# Side-chain replacements in a nanobody against an FtsK gamma domain

The starting design was a nanobody (VHH) modelled against an FtsK gamma domain-containing protein from Pseudomonadota. It lay across parts of two target helices and the neighboring loops.

Target sequence: MNDPLYDRAVEVVISTRRASISAVQRHLHIGYNRAARLIEQMEKTGLVSSMGANGNRQVLLPDQSEK

Starting binder sequence: EVQLVESGGGLVQPGGSLRLSCAASGFTSGIVAMGWFRQAPGQEREFVAWIPWSNGITYYSDSAKGRFTISRDNAKNTVYLQMNSLKPEDTGVYFCAKTYQDPGTGSYSYSWGQGTQVTVSS

Here is the predicted structure of the unmutated complex.
Amino acid sequence: MNDPLYDRAVEVVISTRRASISAVQRHLHIGYNRAARLIEQMEKTGLVSSMGANGNRQVLLPDQSEK
Amino acid sequence: EVQLVESGGGLVQPGGSLRLSCAASGFTSGIVAMGWFRQAPGQEREFVAWIPWSNGITYYSDSAKGRFTISRDNAKNTVYLQMNSLKPEDTGVYFCAKTYQDPGTGSYSYSWGQGTQVTVSS
């Protein structure tokens, strides 16, 4: 079942280029577990990487501002 | 270097359909995901559809949902965009994109195709 905030969470990640739970929490004013599940959903669709050894994820969608 | 080749663009009437193809050639290990963007004259390139190479769980822009379908053929390293119910606002150059992870460094990078023109006009 898809979270109704998923598209908004994707917009946050793509526009900020930060694939972090805290960025999603702050922008959408939601709790940690909900933000974590939204980030995990983005991983499944290839929008963000899996978590690296340092706990960081990278945005996998090409940066649209590149010329 | 010619790594992404788009085809399938053309002129169609409103309500028509087109199927775009994008073939990735050369050394293709490390592909993580591929997708489509589009650019209308005088506008920035905008996201259309995205598909990861591992599991095929797709993501679409609001404008594409319900009308466009992205799919892939991993054996051919090719992605497709089936576009139905086309509207004049879908007019633009459609670019294929891929993201890959360098096996040596682990770094992510992306590349774009040349683009294929889609024109929806009566």

Residues are numbered sequentially along each chain, not by an antibody convention. The binder's CDR2 loop faced target Y6, D7, V10 and the stretch from K44 to L47. Its CDR3 loop and framework residues F37, F47 and W112 gathered around target L60, L61 and P62. All structures and binding effects described here came from computation rather than experiment.

## Trial 1: I57G

Binder I57, in CDR2, rested against target K44 and T45. The glycine variant ranked better and became the current lead. G57 made a backbone-to-backbone hydrogen bond with target K44, while binder N55 lost its bond to that residue and binder P52 lost contact with target G46. Removing the β-branched side chain may have let the loop settle more comfortably.

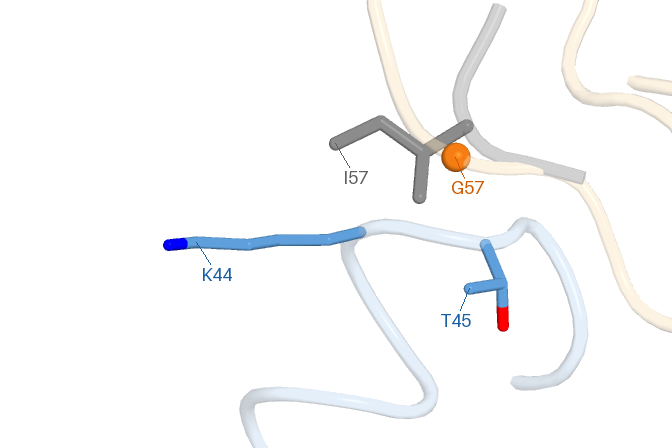
I57G beside target K44 and T45, with the old side chain gray, the new residue orange and target residues blue. Only one of the repeated predictions is pictured each time, with dashes for its possible hydrogen bonds; the text follows the consensus of the predictions, so the two can differ.

## Trial 2: G57R

Arginine replaced binder G57, whose backbone bonded to target K44. The variant was predicted to bind far more weakly. R57 lay against target T45, but the backbone bond disappeared, as did the hydrogen bond from binder Y59 to target D7. A long, positive side chain near target K44 may have displaced the loop.

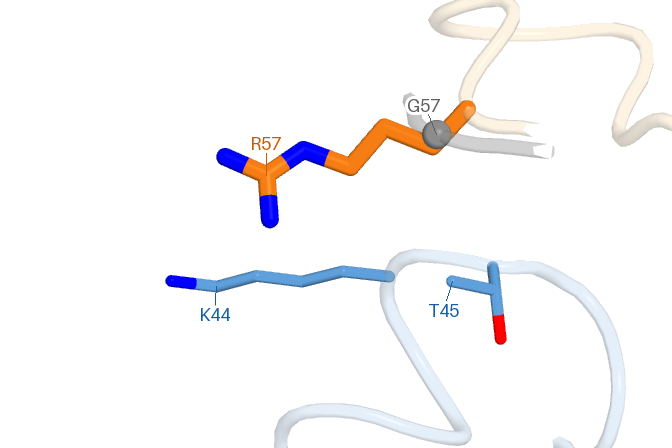
G57R beside target K44 and T45.

## Trial 3: Y59V

Binder Y59, in CDR2, contacted target Y6, V10 and L47 and hydrogen-bonded to D7. Valine was computed to be strongly unfavorable. It reached only target T45 and L47, although binder F47 gained contact with target I14. Valine was probably too short to cover the helix as the ring had.

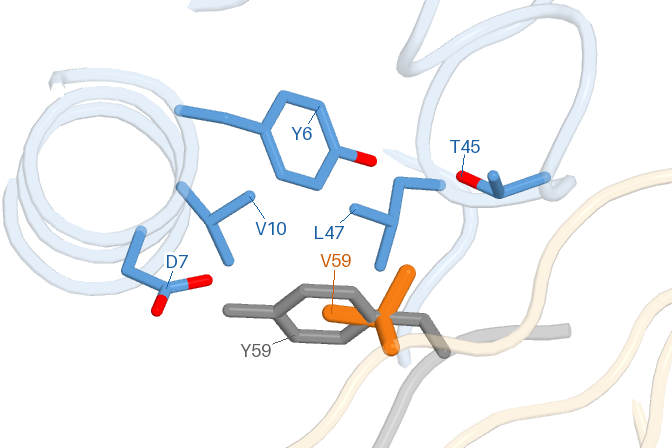
Y59V with target Y6, D7, V10, T45 and L47.

## Trial 4: P52G

Binder P52, in CDR2, leaned on target T45. Glycine left the ranking about the same and was not kept. G52 formed a backbone-to-backbone hydrogen bond with T45, and binder A33 and N55 gained contacts with target G46 and K44, respectively. Greater loop flexibility may have offset these gains.

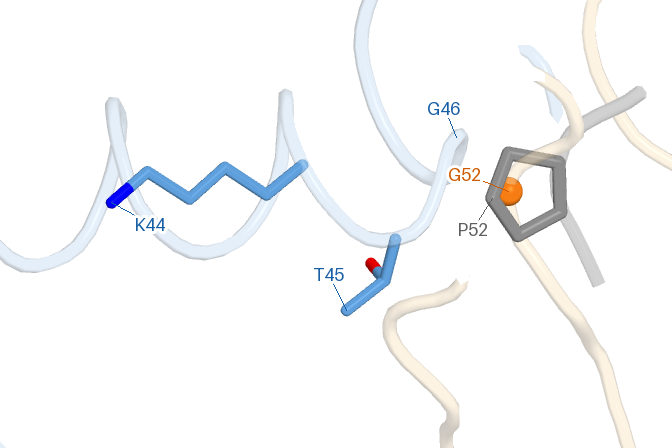
P52G near target K44, T45 and G46.

## Trial 5: G57L

Leucine took the place of binder G57, the backbone partner of target K44. Predicted affinity was essentially unchanged, and glycine stayed. L57 lost the bond and only grazed target K44 and T45. Neither that bond nor small size therefore seemed essential, which suggests that isoleucine's particular shape had been the liability.

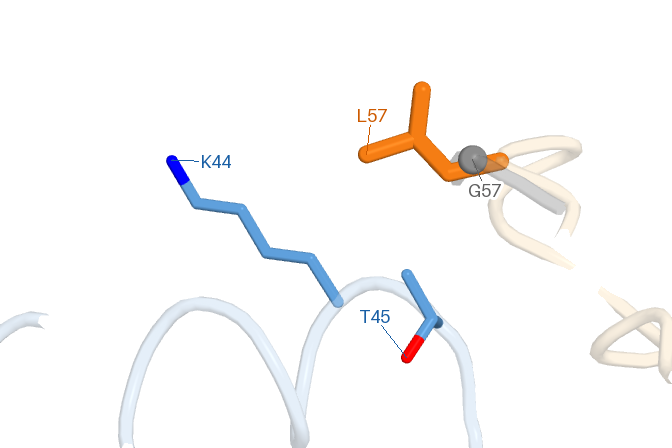
G57L beside target K44 and T45.

## Trial 6: T99R

Binder T99, in CDR3, touched target L60 and hydrogen-bonded to its backbone. The arginine variant ranked far worse. It could not be placed reliably on the target, so its contacts were unknown. Arginine plausibly lacked room where a short polar side chain had fitted.

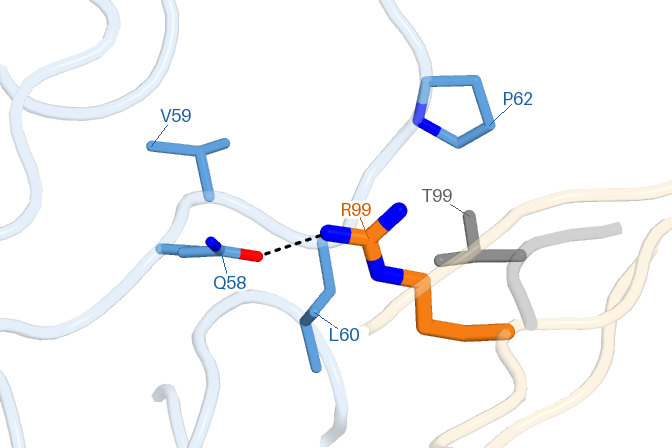
T99R with target Q58, V59, L60 and P62.

## Trial 7: V32Y

Binder V32, in CDR1, made only glancing contact with target L60. Tyrosine was expected to reduce affinity sharply. Its ring lay against target G46 and L60, so the added contacts did not explain the loss, though crowding was one possibility.

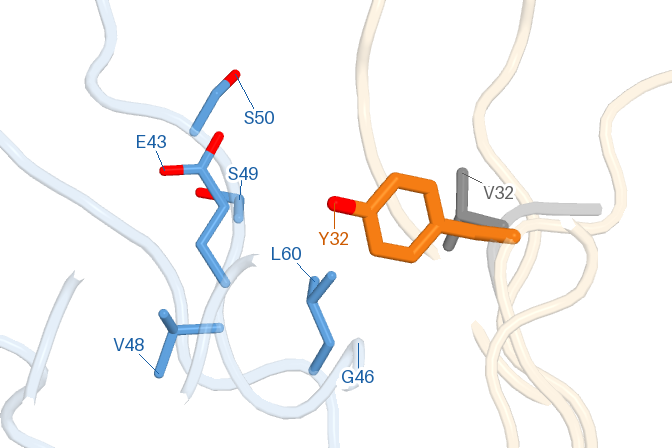
V32Y near target G46, L60 and their neighbors.

## Trial 8: P52K

Lysine replaced binder P52, which sat against target T45. The variant was predicted to bind more tightly, making I57G/P52K the current lead. K52 contacted target T45 and G46 and hydrogen-bonded to the E43 backbone, while binder N55 regained its bond to the target K44 backbone. Helix ends expose carbonyl oxygens, which probably suited lysine's long reach and positive tip.

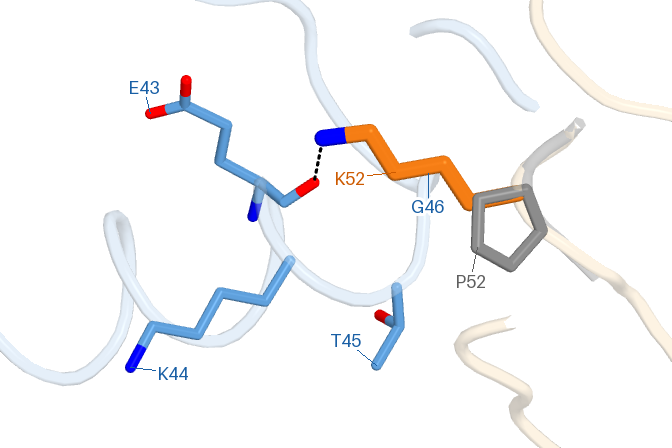
P52K with target E43, K44, T45 and G46.

## Trial 9: P103S

Binder P103, in CDR3, had no persistent contact with the target. Serine was computed to be roughly neutral and was not carried forward. It likewise found no lasting partner, and a new hydrogen bond from the binder R45 backbone to target Q64 brought no evident benefit.

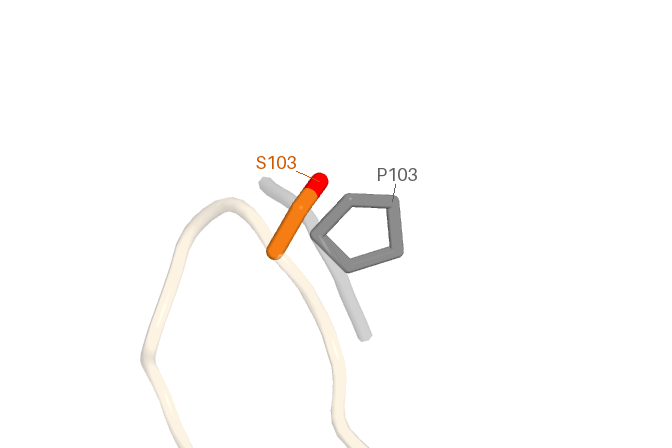
P103S, with no target residue close enough to draw.

## Trial 10: Y110F

In the current lead, binder Y110 of CDR3 covered target L60, L61 and P62 and hydrogen-bonded to R17 and the V59 backbone. Phenylalanine ranked about the same, and tyrosine was retained. F110 kept the packing but lost both bonds, suggesting that the hydroxyl added little.

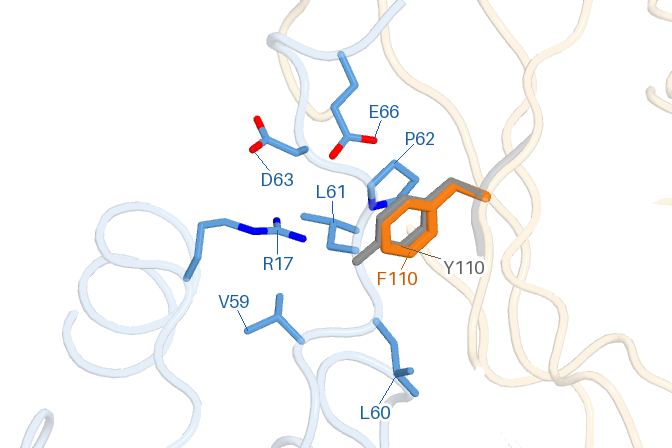
Y110F with target R17, V59, L60, L61 and P62.

## Trial 11: Y110W

Tryptophan next replaced binder Y110, with its two hydrogen bonds and its ring against target L60 to P62. The variant was expected to be a comparable binder and was not adopted. W110 contacted target L61 and P62 and bonded to the L60 backbone. An aromatic surface apparently mattered more than any particular hydrogen bond.

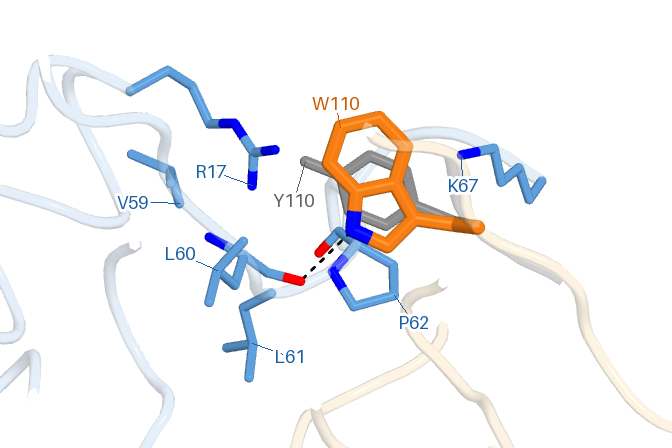
Y110W with target R17, V59, L60, L61 and P62.

## Trial 12: W50M

Binder W50, in CDR2, spanned target G46, L47, L61 and P62 and hydrogen-bonded to the G46 backbone. With methionine, the design was expected to be a much weaker binder. No dependable model of the complex emerged. Methionine lacks both the broad ring and its NH donor, so it probably could not bridge the two target loops.

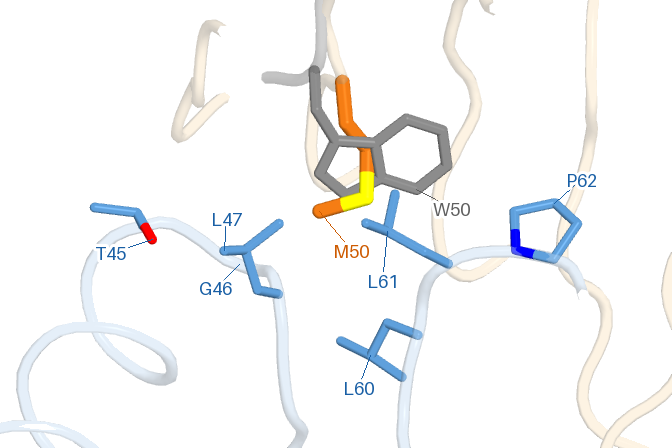
W50M with target G46, L47, L61 and P62.

## Trial 13: Y59F

This replacement removed the hydroxyl through which binder Y59 bonded to target D7. The variant ranked worse. F59 still contacted target Y6, V10 and L47, pointing to the missing bond as the cause. Valine's larger penalty suggested that the ring contributed as well.

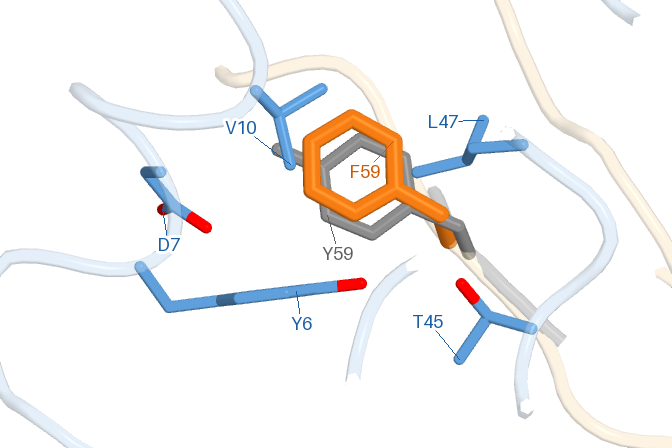
Y59F with target Y6, D7, V10 and L47.

## Trial 14: K52L

Binder K52 touched target T45 and G46 and bonded to the E43 backbone. Leucine was computed to be highly unfavorable. It preserved both packing contacts but could not make the hydrogen bond, supporting the inference that lysine's advantage lay in its amino group.

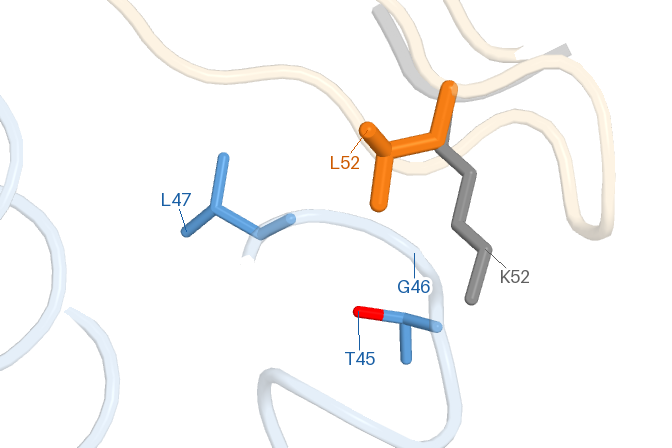
K52L near target T45, G46 and L47, with the old binder laid onto the new pose.

## Trial 15: T58Q

Binder T58, in CDR2, only brushed target T45. Glutamine made no appreciable difference to predicted affinity and was not kept. Q58 was equally peripheral, which likely explained the tolerance.

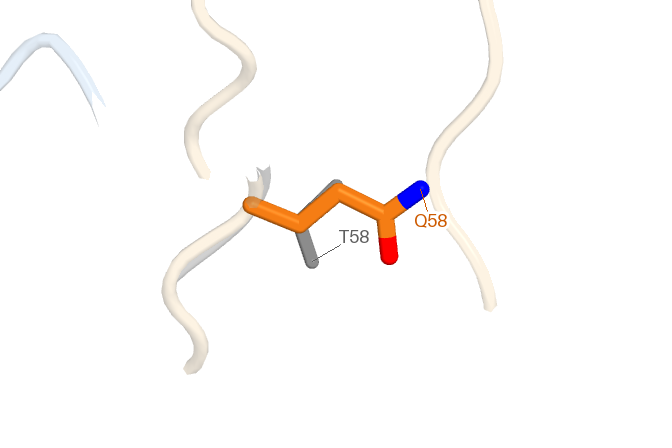
T58Q, with no target residue near enough to show.

## Trial 16: Y59D

Aspartate replaced binder Y59, the partner of target Y6, D7, V10 and L47. The variant was predicted to bind much more weakly, and its position on the target was uncertain. It probably suffered both from losing the ring and from bringing a negative charge toward target D7.

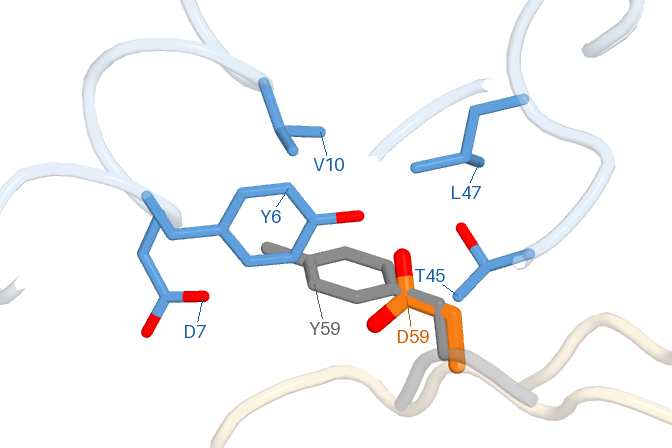
Y59D laid onto the earlier design's pose, near target Y6, D7, V10 and L47.

## The final design and what the target favors

The best design overall carried I57G/P52K and ranked far better than the start.

Final binder sequence: EVQLVESGGGLVQPGGSLRLSCAASGFTSGIVAMGWFRQAPGQEREFVAWIKWSNGGTYYSDSAKGRFTISRDNAKNTVYLQMNSLKPEDTGVYFCAKTYQDPGTGSYSYSWGQGTQVTVSS

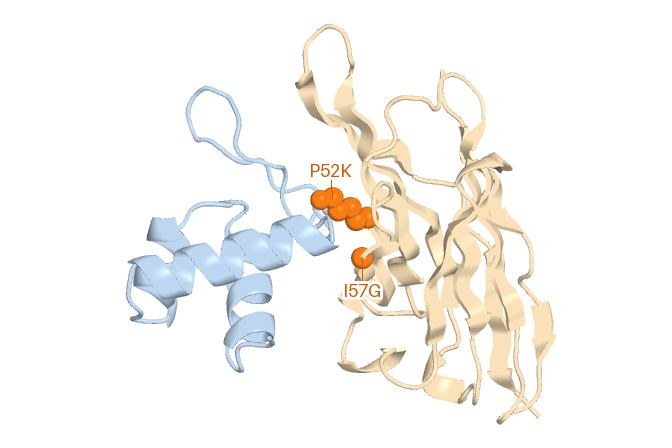
The final complex, with the target pale blue, the binder pale orange and side chains that differ from the start as orange spheres.

The predictions favored aromatic coverage of the target's L60 to P62 segment. Binder W50 linked that segment to target G46 and L47, while position 110 accepted tyrosine, phenylalanine or tryptophan. Binder F37, F47, Y108 and W112 added packing, and K65 formed a salt bridge with target D7, but none of these was varied.

They also favored well-placed hydrogen-bond donors on the binder: tyrosine at 59 for target D7, lysine at 52 for the target E43 backbone, and compact threonine at 99 for the target L60 backbone. At binder position 57, glycine was preferred to isoleucine, and leucine did about as well as glycine.

The predictions argued against arginine at binder positions 57 or 99, tyrosine at 32, methionine at 50, leucine at 52, and loss of either the ring or the hydroxyl at 59.